# Editing an antibody against an MqsA-family antitoxin

The target was an MqsA-family antitoxin from a type II toxin-antitoxin system of Chloroflexota.

Target sequence: MNRCHFCKGKLSERMTTFLYEDDGQVWIICNVPAFVCEQCGEKEYTQETTHRVLTFLKHPSRPADILHVPTYDLASAL

Starting antibody Fv: VH: EVQLVQSGGGLVQPGRSLRLSCTASGFTSNLGDMSWVRQAPGKGLEWVGFIRSKTYGGTTEYAASVKGRFTISRDDSKSIAYLQMNSLKTEDTAVYYCTREKLPIDYWGQGTLVTVSS VL: DVVMTQSPLSLPVTPGEPASISCRSSQSVPYNILYSRFDWYLQKPGQSPQLLIYLISERYSGVPDRFSGSGSGTDFTLKISRVEAEDVGVYYCMQSTRNSPYTFGPGTKVDIK

Folding the sequences together gives this model.
Amino acid sequence: MNRCHFCKGKLSERMTTFLYEDDGQVWIICNVPAFVCEQCGEKEYTQETTHRVLTFLKHPSRPADILHVPTYDLASAL
Amino acid sequence: EVQLVQSGGGLVQPGRSLRLSCTASGFTSNLGDMSWVRQAPGKGLEWVGFIRSKTYGGTTEYAASVKGRFTISRDDSKSIAYLQMNSLKTEDTAVYYCTREKLPIDYWGQGTLVTVSS
Amino acid sequence: DVVMTQSPLSLPVTPGEPASISCRSSQSVPYNILYSRFDWYLQKPGQSPQLLIYLISERYSGVPDRFSGSGSGTDFTLKISRVEAEDVGVYYCMQSTRNSPYTFGPGTKVDIK
């Protein structure tokens, strides 16, 4: 698995942030090891990492931090 | 009890129309993406199409065999998905299942038989 | 289009013995949690399909630990360590990617000898 399945670009292994949105609630999981495509930015994970991410989504621990993120409403543009 | 309950179906002549319904009950969150999968008598499973949750724009996609004839819609306020089948053909004869997906496809309806025959 | 194959198509088993079902895809299936899927489903006689394994190796809630999934790329395997009478039915693999929506394998019928 040295090539991206989506665009065949080179993969590099790095720590990433996993973002998941469900029903208006956003989950941010930091320090997720991933193989990241240098060309298109798609992420691929090992089965072990996938299992750990899914465990957090099912049974989240107490948050390590809270991010304050501005939100914008396109209907309010002008 | 968490379940998908289907209704509609029956015997129709070729060229006619039929609408299937899929009602979700017992879910504590939104329905996620909804799909229709069919199984012809004695055959395997064939994906028909899906409709994404509103989070992903509520867009639809269809298998080539039904595109232009079938339409998937949803009413999240009533927790219902619909499959509108127009210009039915004998090869559309199958049991139709609705499914829902968050991360996995974790729920299937009980199936509704549609028979298209002269 | 992705083509899915399964081997064997018919698998007679003796209760208590292991069973193994292979699935092969015509295109590589990436391991991406959100956009790429490889699942196993069981359709027991007279019932709707039910999820067994998702994301190649994750057992769904309530699925006994005698079921396990493995594989990567184009080759995937479902194993049953000790077959029980309740395990009879048709097993389907399924893949979904961003550019290739749900494609099912032809099914493997598991039955008691």

Numbering runs sequentially along each chain, without a standard antibody scheme. The target's site combined a helical face (Gln47, Thr50, His51, Val53, Leu54, Leu57, Lys58), strands (including Phe18, Tyr20, Asp22, Lys43, Glu44) and loops (including His5, Phe6, Asp23, Tyr45).

All structures and binding changes here were computed, not measured. Each candidate was compared with the parent sequence, meaning the best design up to that point.

## Light-chain S57Y

Ser57, in CDR-L2, hydrogen-bonded to and packed against target Gln47. Tyrosine was predicted to be neutral, and the parent sequence stayed. The ring kept the packing but lost the hydrogen bond, perhaps an even trade.

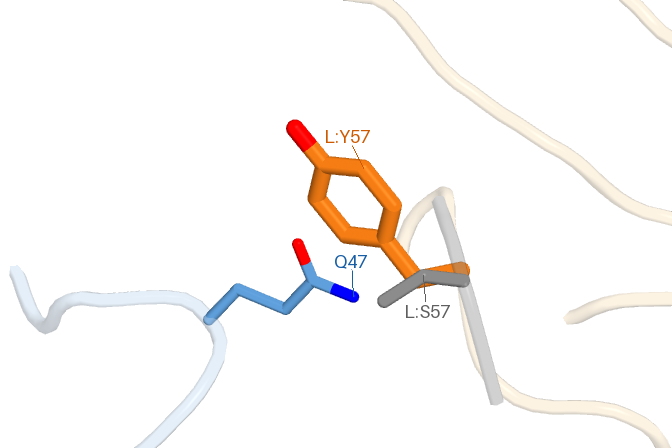
Light-chain S57Y beside target Gln47, with the old side chain gray, the new one orange and target residues blue. The close-ups each come from a single predicted structure, whose polar contacts are dashed; only those that persist from model to model count as bonds in the text.

## Heavy-chain N30H with light-chain N32D and R98N

Heavy-chain Asn30 (CDR-H1) hydrogen-bonded to target Asp23. Light-chain Asn32 (CDR-L1) bonded to the backbone of target Lys43, and Arg98 (CDR-L3) formed a salt bridge with target Glu42. Predicted binding was essentially unchanged, so none of the edits was kept. His30 reached Asp23 through a backbone hydrogen bond, Asp32 only grazed the target, and Asn98 exchanged the salt bridge for packing on target Phe6. Gains and losses may have cancelled.

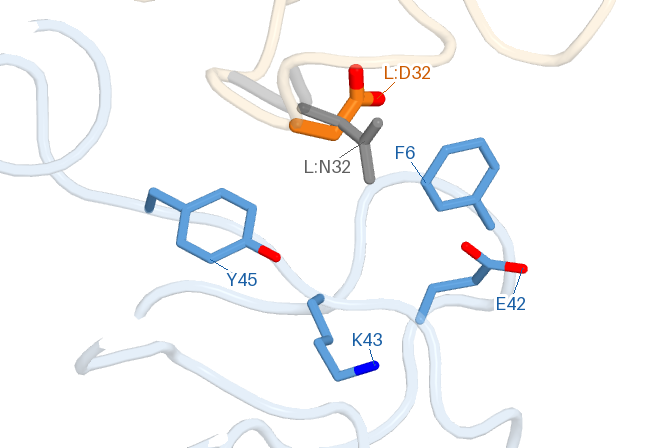
Light-chain N32D with target Phe6, Glu42, Lys43 and Tyr45.

## Light-chain P30A

Pro30, in CDR-L1, rested on target His5, Phe6 and Glu44. The edit was predicted to be harmless but offered no gain, so proline remained. Alanine still reached His5 and Glu44, suggesting that the ring's contact with Phe6 was dispensable here.

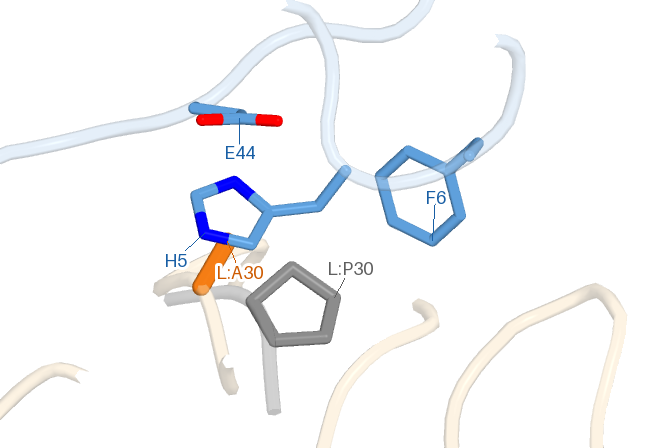
Light-chain P30A with target His5, Phe6 and Glu44.

## Light-chain N32D

This candidate changed only Asn32, the partner of the target's Lys43 backbone. Predicted binding was stronger, and N32D entered the parent sequence. Aspartate lost that hydrogen bond and merely brushed Lys43 and Tyr45, while light-chain Arg98 and Asn99 gained packing on target Glu42 and Phe6, respectively. A negative charge near Lys43 may have helped, though the contacts gave no clear explanation. Its earlier companions, N30H and R98N, had probably masked the benefit between them.

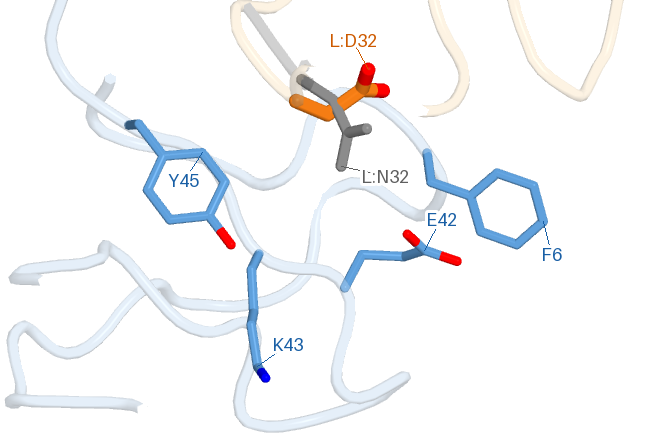
Light-chain N32D with target Phe6, Glu42, Lys43 and Tyr45.

## Light-chain Y31T and I33M

In CDR-L1, Tyr31 paired backbone to backbone with target Tyr45 and also contacted Gln47 and Thr50. Ile33 sat against target Phe18, Tyr45, Thr50 and Val53. The pair was predicted to be beneficial and was carried forward.

Thr31 preserved the pairing and added a hydrogen bond to the Tyr45 backbone, while flexible Met33 occupied the same largely hydrophobic patch as isoleucine. Light-chain Leu55 gained a backbone hydrogen bond to Gln47. Removing the bulky tyrosine may have let CDR-L2 settle closer, but neither edit was tested alone.

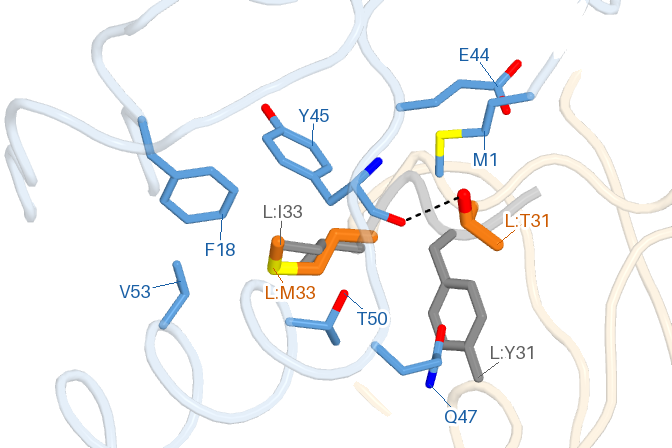
Light-chain Y31T and I33M with target Phe18, Tyr45, Gln47, Thr50, Val53 and neighbors.

## Light-chain S57Y

Ser57 still hydrogen-bonded to target Gln47 in the updated parent sequence. This time tyrosine was predicted to be deleterious, and serine stayed. The ring packed on Gln47, but the serine's bond disappeared, as did the Gln47 contacts of light-chain Leu55 and Ile56. An edit tolerated earlier apparently became costly once there was a close fit to disturb.

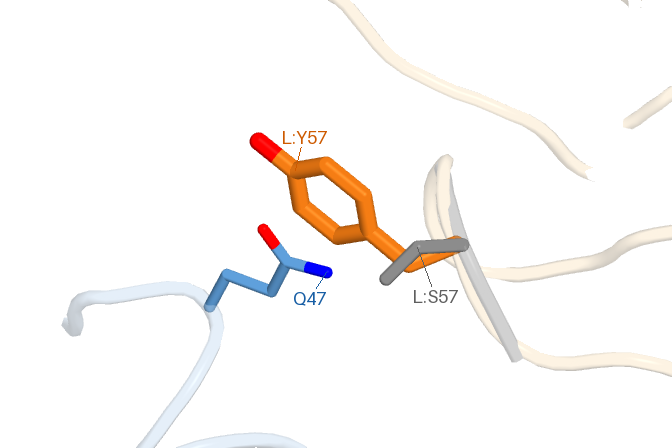
Light-chain S57Y with target Gln47.

## Heavy-chain K102S

Lys102, in CDR-H3, formed a salt bridge with target Asp22. With serine, predicted binding was much weaker, and the edit was dropped. The candidate could not be placed reliably on the target, so its contacts were unknown. A short, uncharged side chain presumably could not replace lysine against this acidic edge.

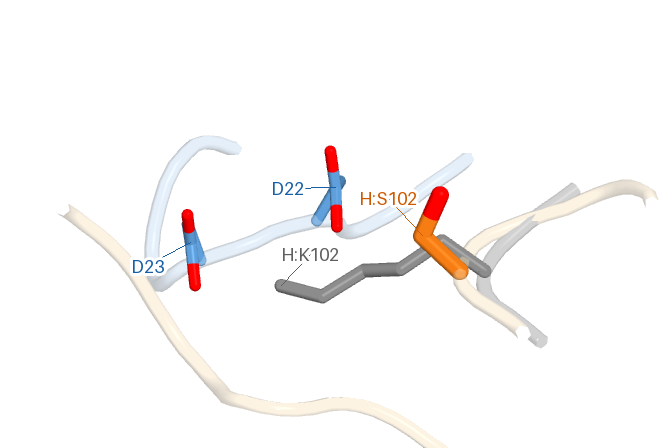
Heavy-chain K102S near target Asp22 and Asp23, with the variant laid onto the earlier design's pose.

## Heavy-chain L103N

Leu103, also in CDR-H3, only lightly touched target Tyr20 and Leu54. Asparagine was predicted to be very harmful and was rejected. Again no trustworthy binding arrangement emerged. Such light contacts hardly explained the loss, although leucine may have shielded a hydrophobic surface or supported the loop's shape.

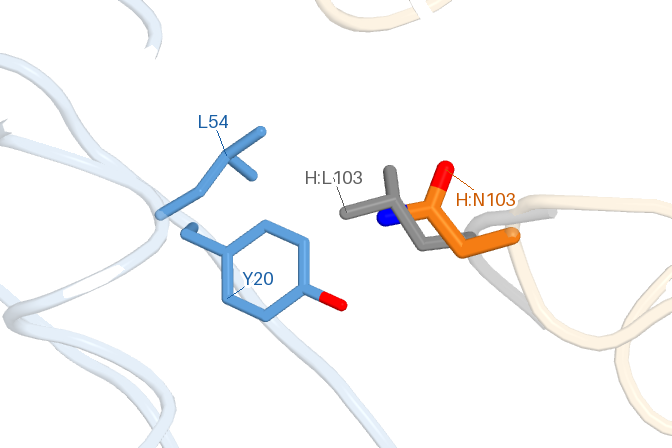
Heavy-chain L103N with target Tyr20 and Leu54.

## Heavy-chain N30S, Y56K and P104Q

Asn30 packed on target Asp23 and made a backbone hydrogen bond to it. Tyr56 (CDR-H2) skimmed target Glu21, and Pro104 (CDR-H3) had no consistent partner. Together the edits were predicted to be helpful, and they joined the parent sequence. Ser30 kept the backbone bond and added another hydrogen bond to Asp23, as suits a hydroxyl beside a carboxylate. Lys56 and Gln104 made no lasting contact, but could have acted through charge or loop flexibility, so the credit remained shared.

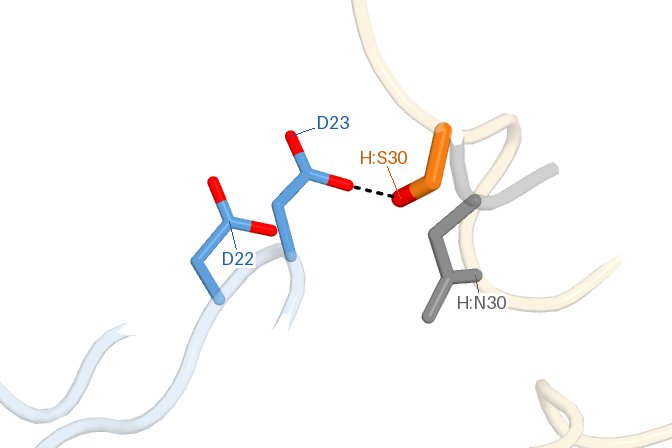
Heavy-chain N30S with target Asp22 and Asp23.

## Heavy-chain I105E and D106N with light-chain T97I

Ile105 and Asp106 in CDR-H3 and Thr97 in CDR-L3 all lacked steady contact with the target. Predicted binding became stronger, and all were retained. The replacements made no steady contact either, but other heavy-chain residues did. Leu103 now packed on target Leu54, Gln104 hydrogen-bonded to the Leu54 backbone, and Ser29 packed on target Asp23. The effect was probably indirect, through repositioning of CDR-H3.

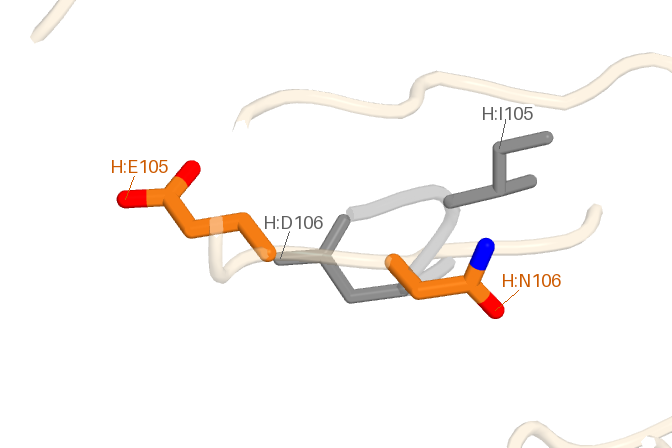
Heavy-chain I105E and D106N, with the old binder laid onto the new pose and no target residue close enough to draw.

## Heavy-chain L103G with light-chain Y54K

Heavy-chain Leu103 now lay against target Tyr20 and Leu54, while light-chain framework Tyr54 grazed target Leu54 and Lys58. The combination was predicted to be strongly deleterious and was discarded. Gly103 made a backbone hydrogen bond to target Asp22 but offered no hydrophobic packing, and heavy-chain Ser29, Ser30 and Lys102 lost contacts with the acidic edge. Even a new salt bridge from heavy-chain Arg100 to Asp23 did not compensate. Losing leucine was a plausible cause, though Lys54, barely in contact, may have contributed.

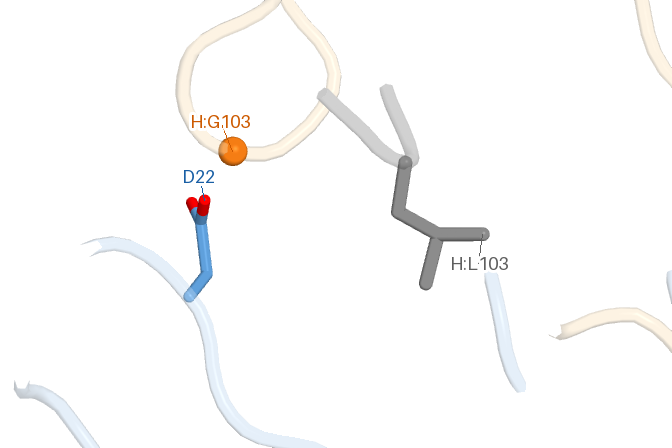
Heavy-chain L103G near target Asp22, with the old binder laid onto the new pose.

## Heavy-chain L103Y

Here Leu103, spanning target Tyr20 and Leu54, became a larger aromatic residue. Predicted binding was far weaker, so leucine stayed. Tyrosine reached Leu54 but not Tyr20, and heavy-chain Ser29, Ser30 and Lys102 again lost contacts. Taken with asparagine and glycine, this suggested that the position needed both leucine's nonpolar character and its shape.

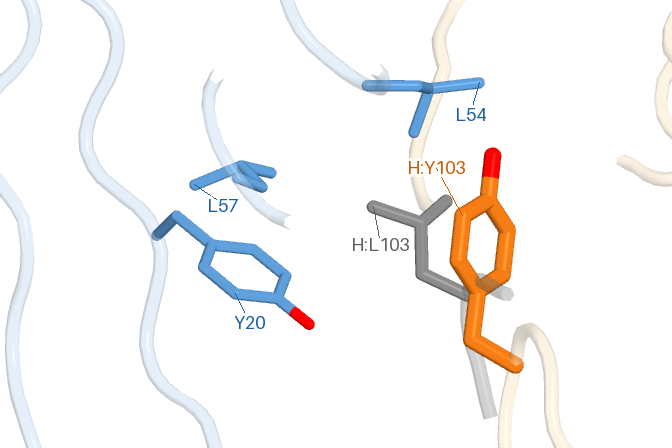
Heavy-chain L103Y with target Tyr20, Leu54 and Leu57.

## Heavy-chain Q104P with light-chain M33I

Both edits restored starting residues. Heavy-chain Gln104 bonded to the backbone of target Leu54 and packed on Leu54 and Lys58; light-chain Met33 touched target Phe18, Tyr45, Thr50 and Val53. The reversion was predicted to be severely harmful and was not adopted. Pro104 made no steady contact, Ile33 missed Thr50, and heavy-chain Leu103 lost both its partners. Rigid proline may have distorted CDR-H3, but its effect was not separated from that of M33I.

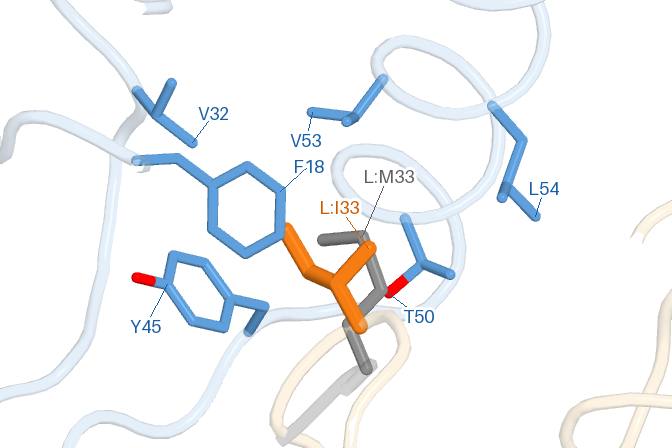
Light-chain M33I with target Phe18, Tyr45, Thr50, Val53 and neighbors.

## Light-chain D32N, M33I and L34E

In CDR-L1, Asp32 brushed target Phe6, Lys43 and Tyr45, Met33 occupied its hydrophobic patch, and Leu34 packed on target Phe18 and Tyr20. Predicted binding was weaker, leaving the parent sequence in place. Asn32 packed on Tyr45, and Ile33 kept methionine's partners. Glu34 gained a salt bridge to Lys43 and a hydrogen bond to Tyr45, but left Tyr20. Placing a charge against aromatic residues may have cost more than those bonds returned, and undoing N32D may also have hurt.

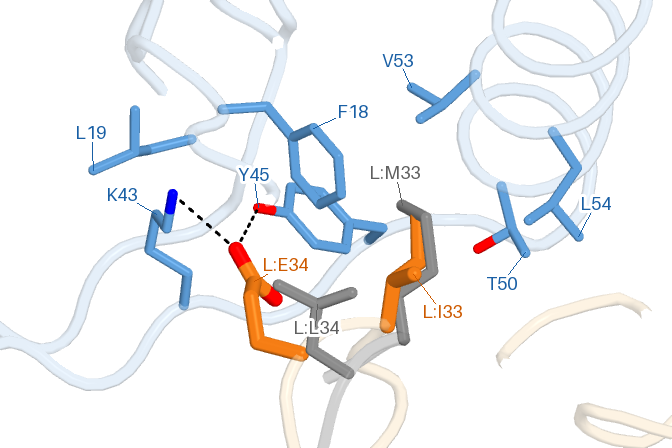
Light-chain M33I and L34E with target Phe18, Lys43, Tyr45, Thr50, Val53 and neighbors.

## Heavy-chain Q104M with light-chain D32M and S57E

Heavy-chain Gln104 hydrogen-bonded to the target's Leu54 backbone, light-chain Asp32 lay loosely near target Lys43, and light-chain Ser57 bonded to target Gln47. The set was predicted to be deleterious and was not kept. Met104 packed on target Leu54, Leu57 and Lys58, Met32 on Phe6, and Glu57 on Gln47. However, the hydrogen bonds from positions 104 and 57 vanished, along with light-chain Leu55's bond to Gln47. Extra packing apparently did not repay the lost polar interactions.

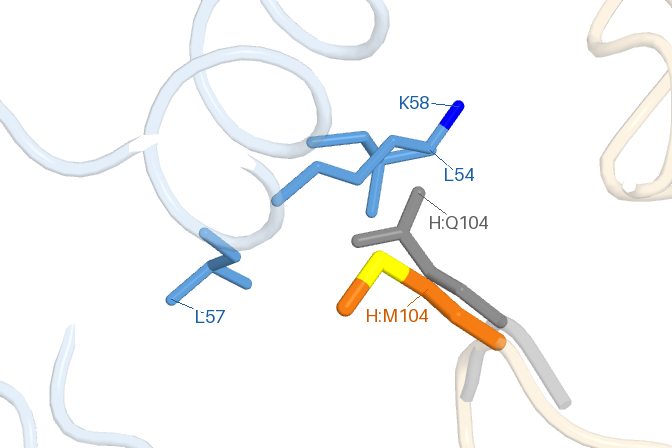
Heavy-chain Q104M with target Leu54, Leu57 and Lys58.

## The final design

The best design carried heavy-chain N30S, Y56K, P104Q, I105E and D106N, and light-chain Y31T, N32D, I33M and T97I. Its predicted binding was much stronger than the starting antibody's, and its interface was modelled with confidence.

Final sequence: VH: EVQLVQSGGGLVQPGRSLRLSCTASGFTSSLGDMSWVRQAPGKGLEWVGFIRSKTKGGTTEYAASVKGRFTISRDDSKSIAYLQMNSLKTEDTAVYYCTREKLQENYWGQGTLVTVSS VL: DVVMTQSPLSLPVTPGEPASISCRSSQSVPTDMLYSRFDWYLQKPGQSPQLLIYLISERYSGVPDRFSGSGSGTDFTLKISRVEAEDVGVYYCMQSIRNSPYTFGPGTKVDIK

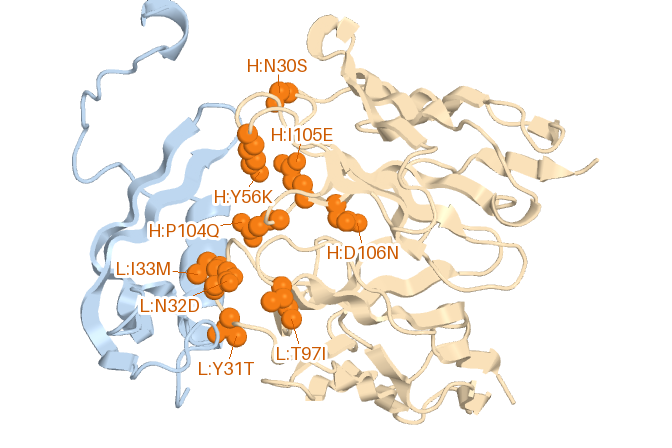
The whole final complex, with the target pale blue, the binder pale orange and side chains that differ from the start as orange spheres.

## What this target wants from a binder

In the heavy chain, the predictions most clearly favored positively charged Lys102 against target Asp22 and nonpolar Leu103 across target Tyr20 and Leu54. With evidence only from combined edits, they also favored Gln104 bonding to the target helix and a small hydroxyl at position 30 beside Asp23.

In the light chain, they favored aspartate at 32 and, once CDR-L2 fitted closely, a small hydrogen-bonding serine at 57 against target Gln47. Combined edits supported Thr31 along the target's Tyr45 backbone, and hydrophobic Met33 and Leu34 over the patch around target Phe18.

The predictions argued against removing heavy-chain Lys102's charge, making heavy-chain position 103 polar, tiny or bulky, and crowding target Gln47. More tentatively, they disfavored proline at heavy-chain 104 and a charge at light-chain 34. New contacts alone did not ensure stronger predicted binding, while residues that made no steady contact could still matter, probably by positioning the loops.